# Mutating a minibinder against the mouse mannose receptor

A phenylalanine sits at the heart of this site, on a β-strand that lies beside a helix. The target is a C-type lectin domain of mouse macrophage mannose receptor 1, and the binder is an 89-residue minibinder.

Target sequence: KTSMCFKLYAKGKHEKKTWFESRDFCKAIGGELASIKSKDEQQVIWRLITSSGSYHELFWLGLTYGSPSEGFTWSDGSPVSYENWAYGEPNNYQNVEYCGELKGDPGMSWNDINCEHLNNWICQ

Starting binder: MSINLASIRQREGGVFELPTDPNGERYRRATLEVAFEEPDPSPFILKDEDGDSWLLVFDLNNLTPEEREVVEVLRRAAEENPGVRIVRQ

Modelled complex:
Amino acid sequence: KTSMCFKLYAKGKHEKKTWFESRDFCKAIGGELASIKSKDEQQVIWRLITSSGSYHELFWLGLTYGSPSEGFTWSDGSPVSYENWAYGEPNNYQNVEYCGELKGDPGMSWNDINCEHLNNWICQ
Amino acid sequence: MSINLASIRQREGGVFELPTDPNGERYRRATLEVAFEEPDPSPFILKDEDGDSWLLVFDLNNLTPEEREVVEVLRRAAEENPGVRIVRQ
């Protein structure tokens, strides 16, 4: 475990970003899109979501599809080992880049979706 | 996020300055809203002046002396400011 800082961006419609825009935003302020690498990290992020009033919101995580052999990876370059995909996810869609979003509900499940979708995001 | 947790400073009451760059030259003001009284990790939630929420997570087993001082200041601020919600166990 290490000390960490997360910042949650729950924005109105015009301020939501694609996955790439969210990644670039986090990098520009010296961070990355958030990764969830353990159940403990998931729990603390759940507390951030509930305390910020963002219950039921959707957030980009650093999940992006690398290759068929790698599957999804974290944008910080680390492999995905802890997983909390929703039932039936991720579902491969040929020739489309897939990115991962977090559902801000008690299950904290992940879903793959078109990277060009506009979402809230979390930096770490 | 590349903030230096050891450089967090209290301004007054429950208001803190969070450094937003590695050199500590830029700061964002944020108000402490929630302190969690858990043995490890020890999370704190602050809201900055743009309305964005920050989660600070301190690994109590691996704090530098400077980070430990910050945790103590945050805990004292939570106890001294009635607007801060303290979540116990």

All structures and outcomes here come from computation, and none has been confirmed by experiment.

At the start, the binder's fifth strand forms backbone hydrogen bonds with target Met4, Phe6 and Leu8. All mutations are in the binder, and each mutant is made from the best design so far and compared with it.

## Phe36Gly, Asp52Asn and Asp59Leu

What follows from removing a ring and two negative charges?

Prediction: A large loss, with no reliable placement of the binder. Beforehand, Phe36 rests against target Arg47, Asp52 forms salt bridges with target Lys7 and Lys11, and Asp59 lies against target Lys1 and Thr2. Disturbing any of these could be responsible.

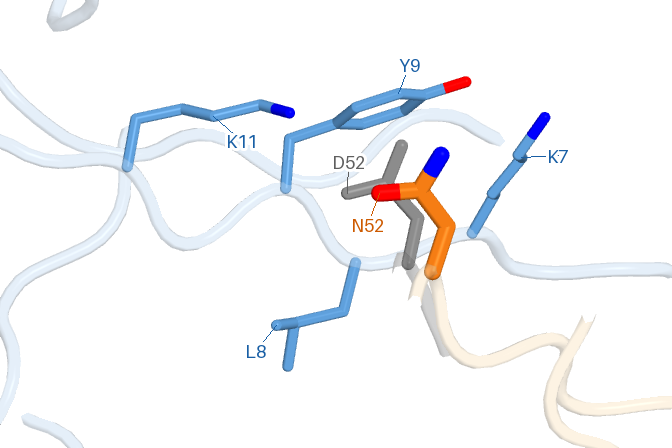
Asp52Asn near target Lys7, Tyr9 and Lys11, with the old side chain gray, the new one orange and target residues blue. The close-ups each come from a single predicted structure, whose polar contacts are dashed; the text goes by what most predictions agree on, which may be fewer bonds.

## Glu38Leu, Asp40Gly and Leu56Ala

How does the binder fare with two acids replaced and a leucine shortened?

Prediction: The modelled interaction gets weaker. Neither acid has a steady target contact to lose, and Leu38 only grazes target Arg47. Leu56 sits against target Cys5, whereas Ala56 scarcely reaches it, making that mutation a plausible suspect.

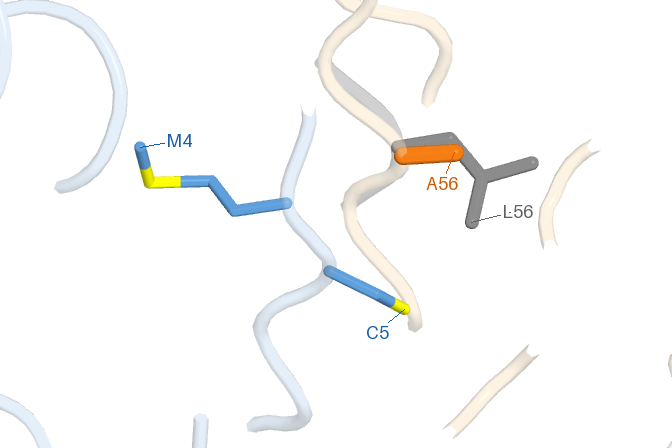
Leu56Ala beside target Met4 and Cys5.

## Met1Gln, Ser2His and Glu38Gln

Does it matter if the first two residues change and position 38 loses its charge?

Prediction: The mutant is about neutral and is not kept. Gln1 gives up the contacts of Met1 with target Lys7 and Gln124, while His2 trades a backbone hydrogen bond to target Gly30 for packing against target Ile29, Gly30, Cys123 and Gln124. These shifts may cancel. Position 38 has no steady partner either way.

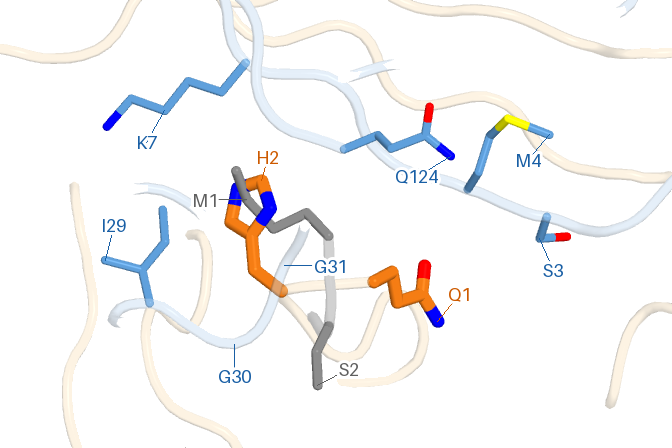
Met1Gln and Ser2His near target Lys7, Ile29, Gly30 and Gln124.

## Leu5Ala, Val34Glu and Leu56Ala

What if two leucines shrink and a valine turns acidic?

Prediction: This is very harmful, and no dependable complex emerges. Leu5 and Leu56 originally touch target Ser3 and Cys5 respectively, and Val34 brushes target Ser51. Removing so much nonpolar surface could upset either the interface or the binder's fold.

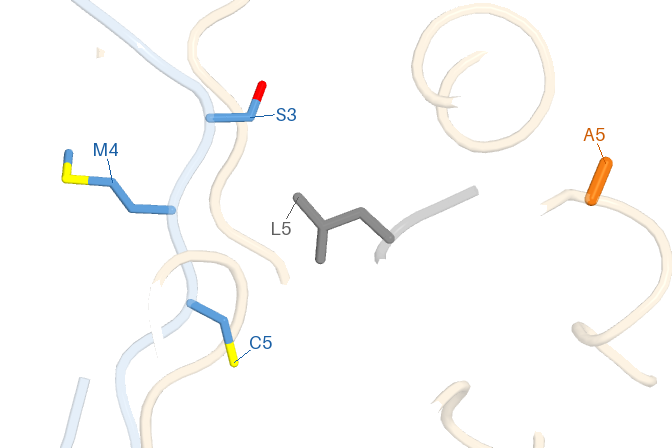
Leu5Ala, laid onto the earlier design's pose, with target Ser3, Met4 and Cys5.

## Trp54Pro

What does proline do in the fifth strand?

Prediction: It brings a large loss and leaves the binder's position uncertain. Trp54 covers target Cys5 and Lys7. Proline removes that broad ring and probably also distorts the backbone that pairs with the target.

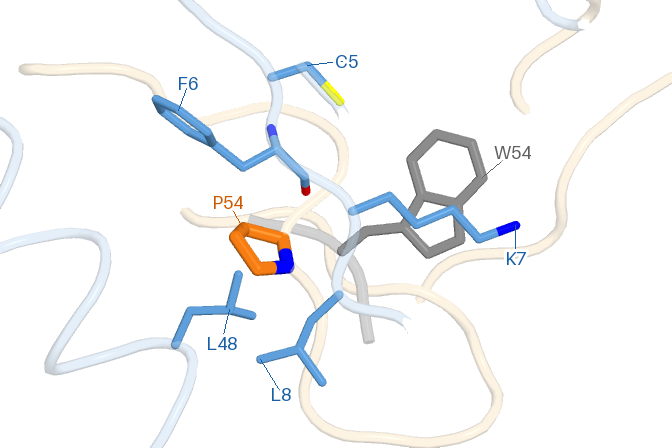
Trp54Pro, superimposed on the earlier design's pose, near target Cys5, Phe6 and Lys7.

## Ile3Met, Phe36Tyr and Asn62Asp

How do three chemically modest swaps add up?

Prediction: The modelled interaction gets much weaker, with no trustworthy arrangement of the chains. Before mutation, Ile3 meets target Cys5, Phe36 meets target Arg47, and Asn62 just reaches target Lys1. These contacts do not explain so large an effect.

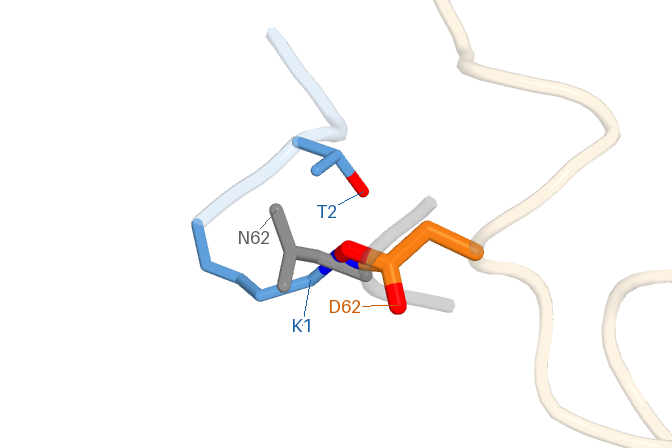
Asn62Asp beside target Lys1 and Thr2.

## Ser53Gln

What comes of a longer polar side chain in the fifth strand?

Prediction: A loss. Gln53 keeps the backbone hydrogen bond to target Leu8 and adds contact with target Ser52, while binder Ile45 shifts from target Ser51 to Leu48. The extra bulk may nudge the binder into a poorer fit against the helix.

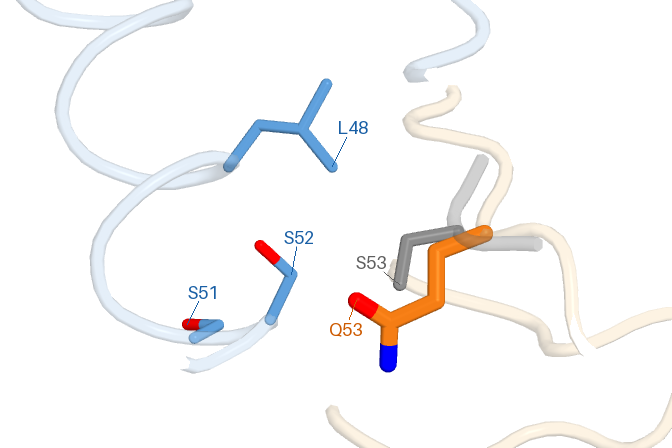
Ser53Gln with target Leu48, Ser51 and Ser52.

## Pro43Leu

How does leucine compare with proline in the fourth strand?

Prediction: The modelled interaction gets stronger, and Pro43Leu is carried forward. Pro43 only skims target Val44 and Arg47, but Leu43 settles against both, probably filling space along the helix with nonpolar surface. Elsewhere, binder Leu5 gains contact with target Met4, and binder Ile45 leaves target Ser51.

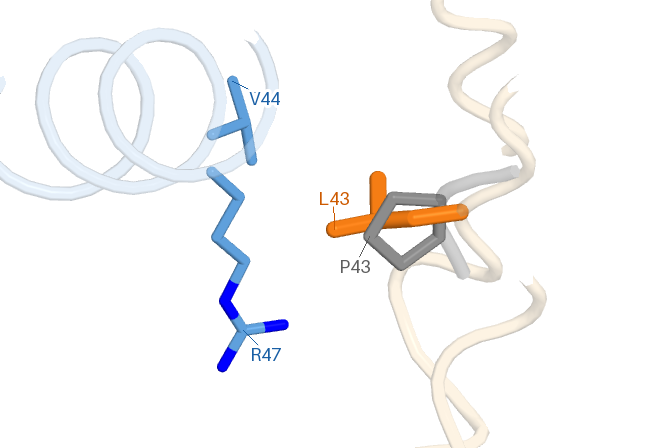
Pro43Leu facing target Val44 and Arg47.

## Leu55Lys and Phe58Glu

What happens when charges replace two nonpolar residues of the fifth strand?

Prediction: The pair is very harmful, leaving no credible bound position. Leu55 lies among target Phe6, Val44 and Leu48, where burying a charge is likely to be costly. Phe58 hardly meets target Ser3, though its replacement may also contribute.

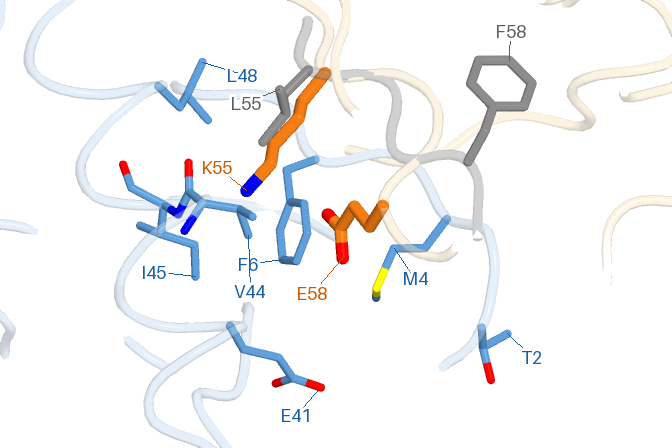
Leu55Lys and Phe58Glu, laid onto the earlier design's pose, near target Met4, Phe6, Val44 and Leu48.

## Leu55Tyr and Asp59Asn

What about an aromatic ring at 55 and an amide at 59?

Prediction: A large loss. Tyr55 keeps target Phe6 and Leu48 but exchanges Val44 for Leu8, and Asn59 hydrogen-bonds to the backbone of target Lys1 and Thr2 in place of the bond to Ser3. Binder Leu43 loses target Val44, and binder Glu38 loses the salt bridge to target Arg47 that it has in the best design so far. The ring may crowd the helix, although its effect is not isolated.

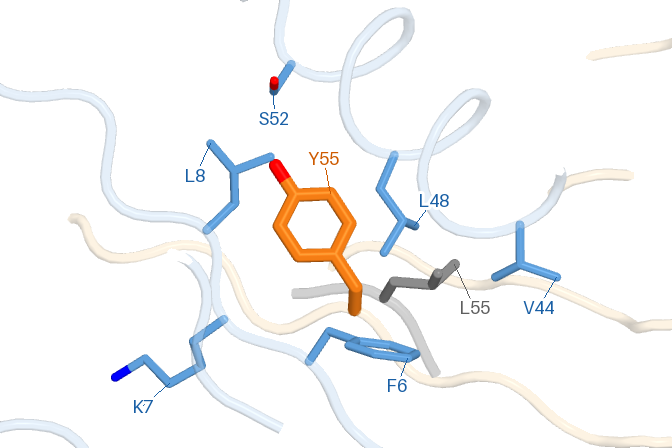
Leu55Tyr among target Phe6, Leu8, Val44 and Leu48.

## Ser2Gly, Glu38Leu and Leu56Ala

Where do two smaller side chains and a leucine at 38 lead?

Prediction: To a weaker modelled interaction. Gly2 retains the backbone pairing with target Gly30, Leu38 replaces the salt bridge to target Arg47 with packing, and Ala56 loses target Cys5. The cost cannot be assigned to one mutation.

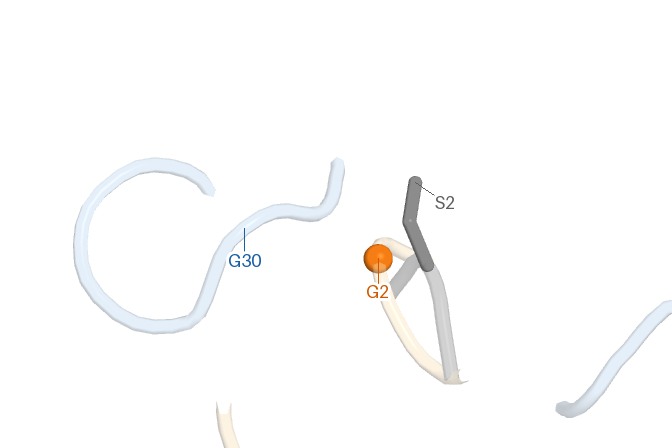
Ser2Gly beside target Gly30.

## Asp48Tyr

What is the effect of exchanging a fourth-strand acid for tyrosine?

Prediction: It is very harmful. Asp48 forms a salt bridge with target Lys7, which Tyr48 merely brushes. Binder Asp52 also stops packing against that lysine, and contacts rearrange around target Ser3. The charge pair seems to help hold the binder in position.

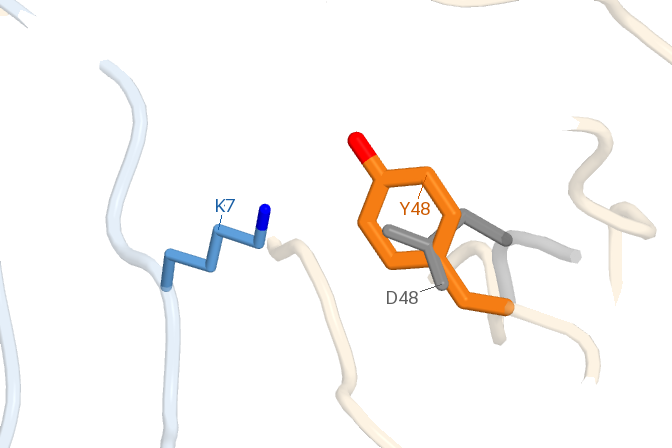
Asp48Tyr beside target Lys7.

## Leu56Ala

What does this mutation do alone?

Prediction: The modelled interaction gets weaker. Contact with target Cys5 gives way to a glancing touch on target Met4. Reduced packing is one possible cause, and alanine's low preference for β-strands is another.

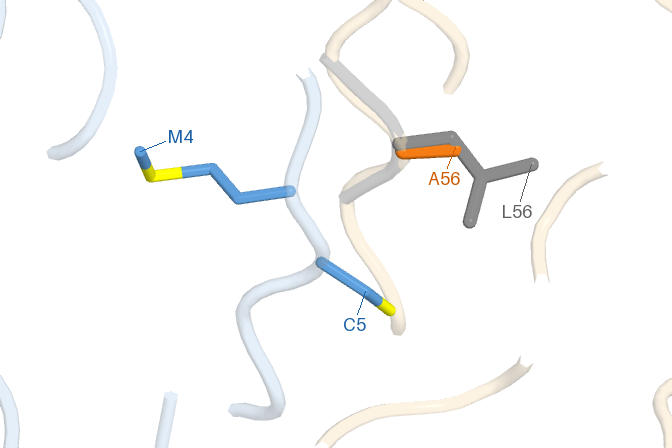
Leu56Ala with target Met4 and Cys5.

## Leu56Gln, Asn62Tyr and Leu63Met

How does glutamine at 56 fare alongside two mutations in the following loop?

Prediction: A loss. Gln56 still lies against target Cys5, Tyr62 packs against target Lys1, and position 63 stays at the fringe. Binder Asp59, however, loses target Thr2 and Ser3, and binder Asp52 loses its packing against target Lys7. Keeping contact with target Cys5 is apparently not enough.

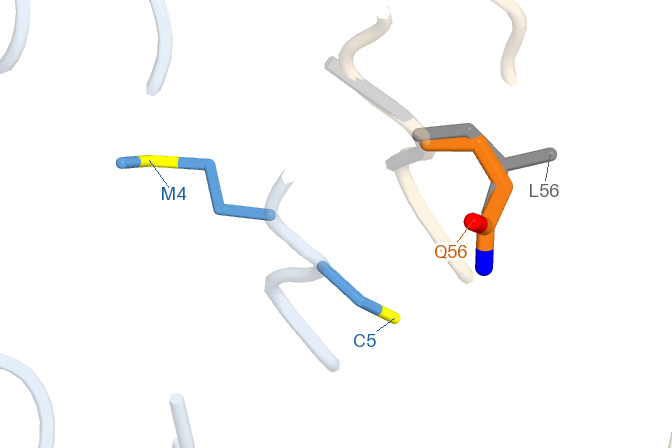
Leu56Gln with target Met4 and Cys5.

## Pro22Ala and Leu55Ala

What results from placing alanine in a loop and in the fifth strand?

Prediction: A large gain, and both mutations are carried forward. Ala55 keeps the backbone hydrogen bond to target Phe6 and contact with target Leu48, but no longer packs against Phe6 or Val44. Binder Val57 now reaches target Val44 and binder Ile45 regains target Ser51, although binder Glu38 loses its salt bridge.

A smaller residue may let the sheet sit better against the helix, consistent with the losses in the lysine and tyrosine mutants. Position 22 has no steady target contact, but it could contribute through the fold.

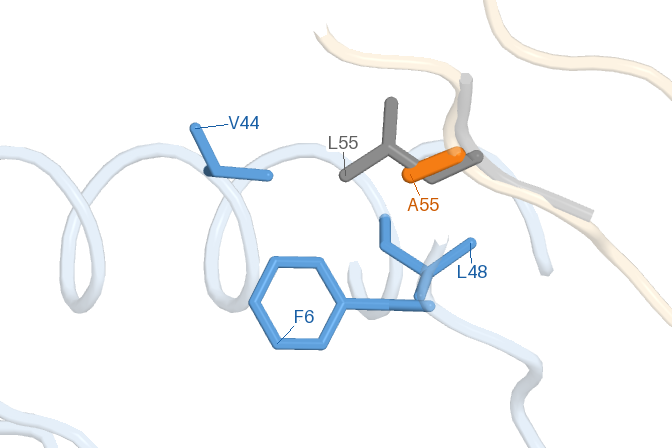
Leu55Ala facing target Phe6, Val44 and Leu48.

## Pro41Glu, Lys47Arg and Leu56Ile

What do two fourth-strand mutations do together with isoleucine at 56?

Prediction: The combination is helpful, and all three are kept. Positions 41 and 47 start without steady partners; Glu41 now forms a salt bridge with target Lys1, and Arg47 grazes target Ser51 and Ser52. Binder Glu38 recovers its bridge to target Arg47.

Ile56 only lightly touches target Met4 and Cys5, so close packing there seems dispensable. The new charge pairs or isoleucine's preference for strands could explain the gain.

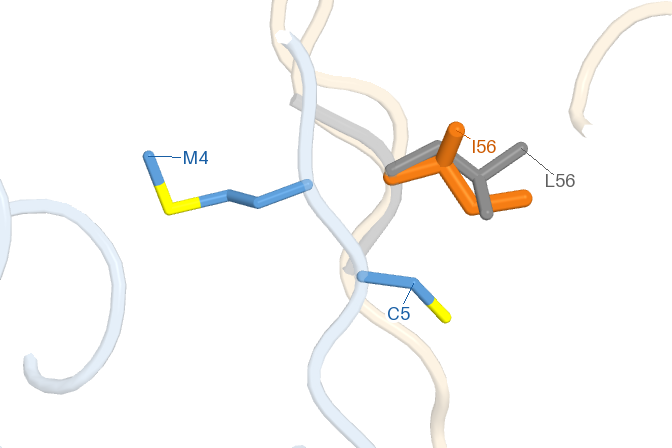
Leu56Ile beside target Met4 and Cys5.

## What this target wants from a binder

The best design overall carries Pro22Ala, Pro41Glu, Pro43Leu, Lys47Arg, Leu55Ala and Leu56Ile. Its modelled interaction is much stronger than that of the starting binder, and its interface is predicted with confidence.

Final binder: MSINLASIRQREGGVFELPTDANGERYRRATLEVAFEEPDESLFILRDEDGDSWAIVFDLNNLTPEEREVVEVLRRAAEENPGVRIVRQ

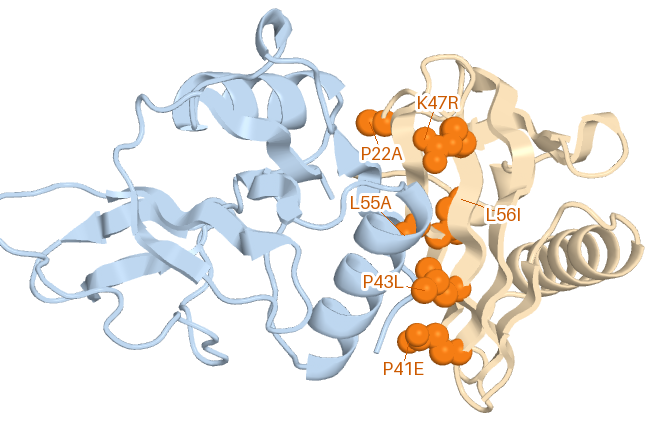
The whole final complex, with the target pale blue, the binder pale orange and side chains that differ from the start as orange spheres.

The predictions favor an intact strand in which binder positions 53, 55 and 57 pair with the backbone of target Leu8, Phe6 and Met4. Along it, they favor small Ser53, broad Trp54 over target Cys5 and Lys7, and leucine or isoleucine at 56. Alanine appears to suit position 55, though it is seen only together with Pro22Ala.

Against the target helix, the preferred surface is nonpolar, with Leu43 the best supported choice and Phe36, Ile45 and Val57 alongside it. Around the edges, binder acids meet target bases: Asp48 with Lys7 has the clearest support, while Asp52 with Lys11, Glu38 with Arg47 and Glu41 with Lys1 rest on contacts and combined mutants.

The predictions argue against proline at binder position 54, tyrosine at 48, glutamine at 53 and alanine at 56, and more tentatively against a charged or aromatic side chain at 55.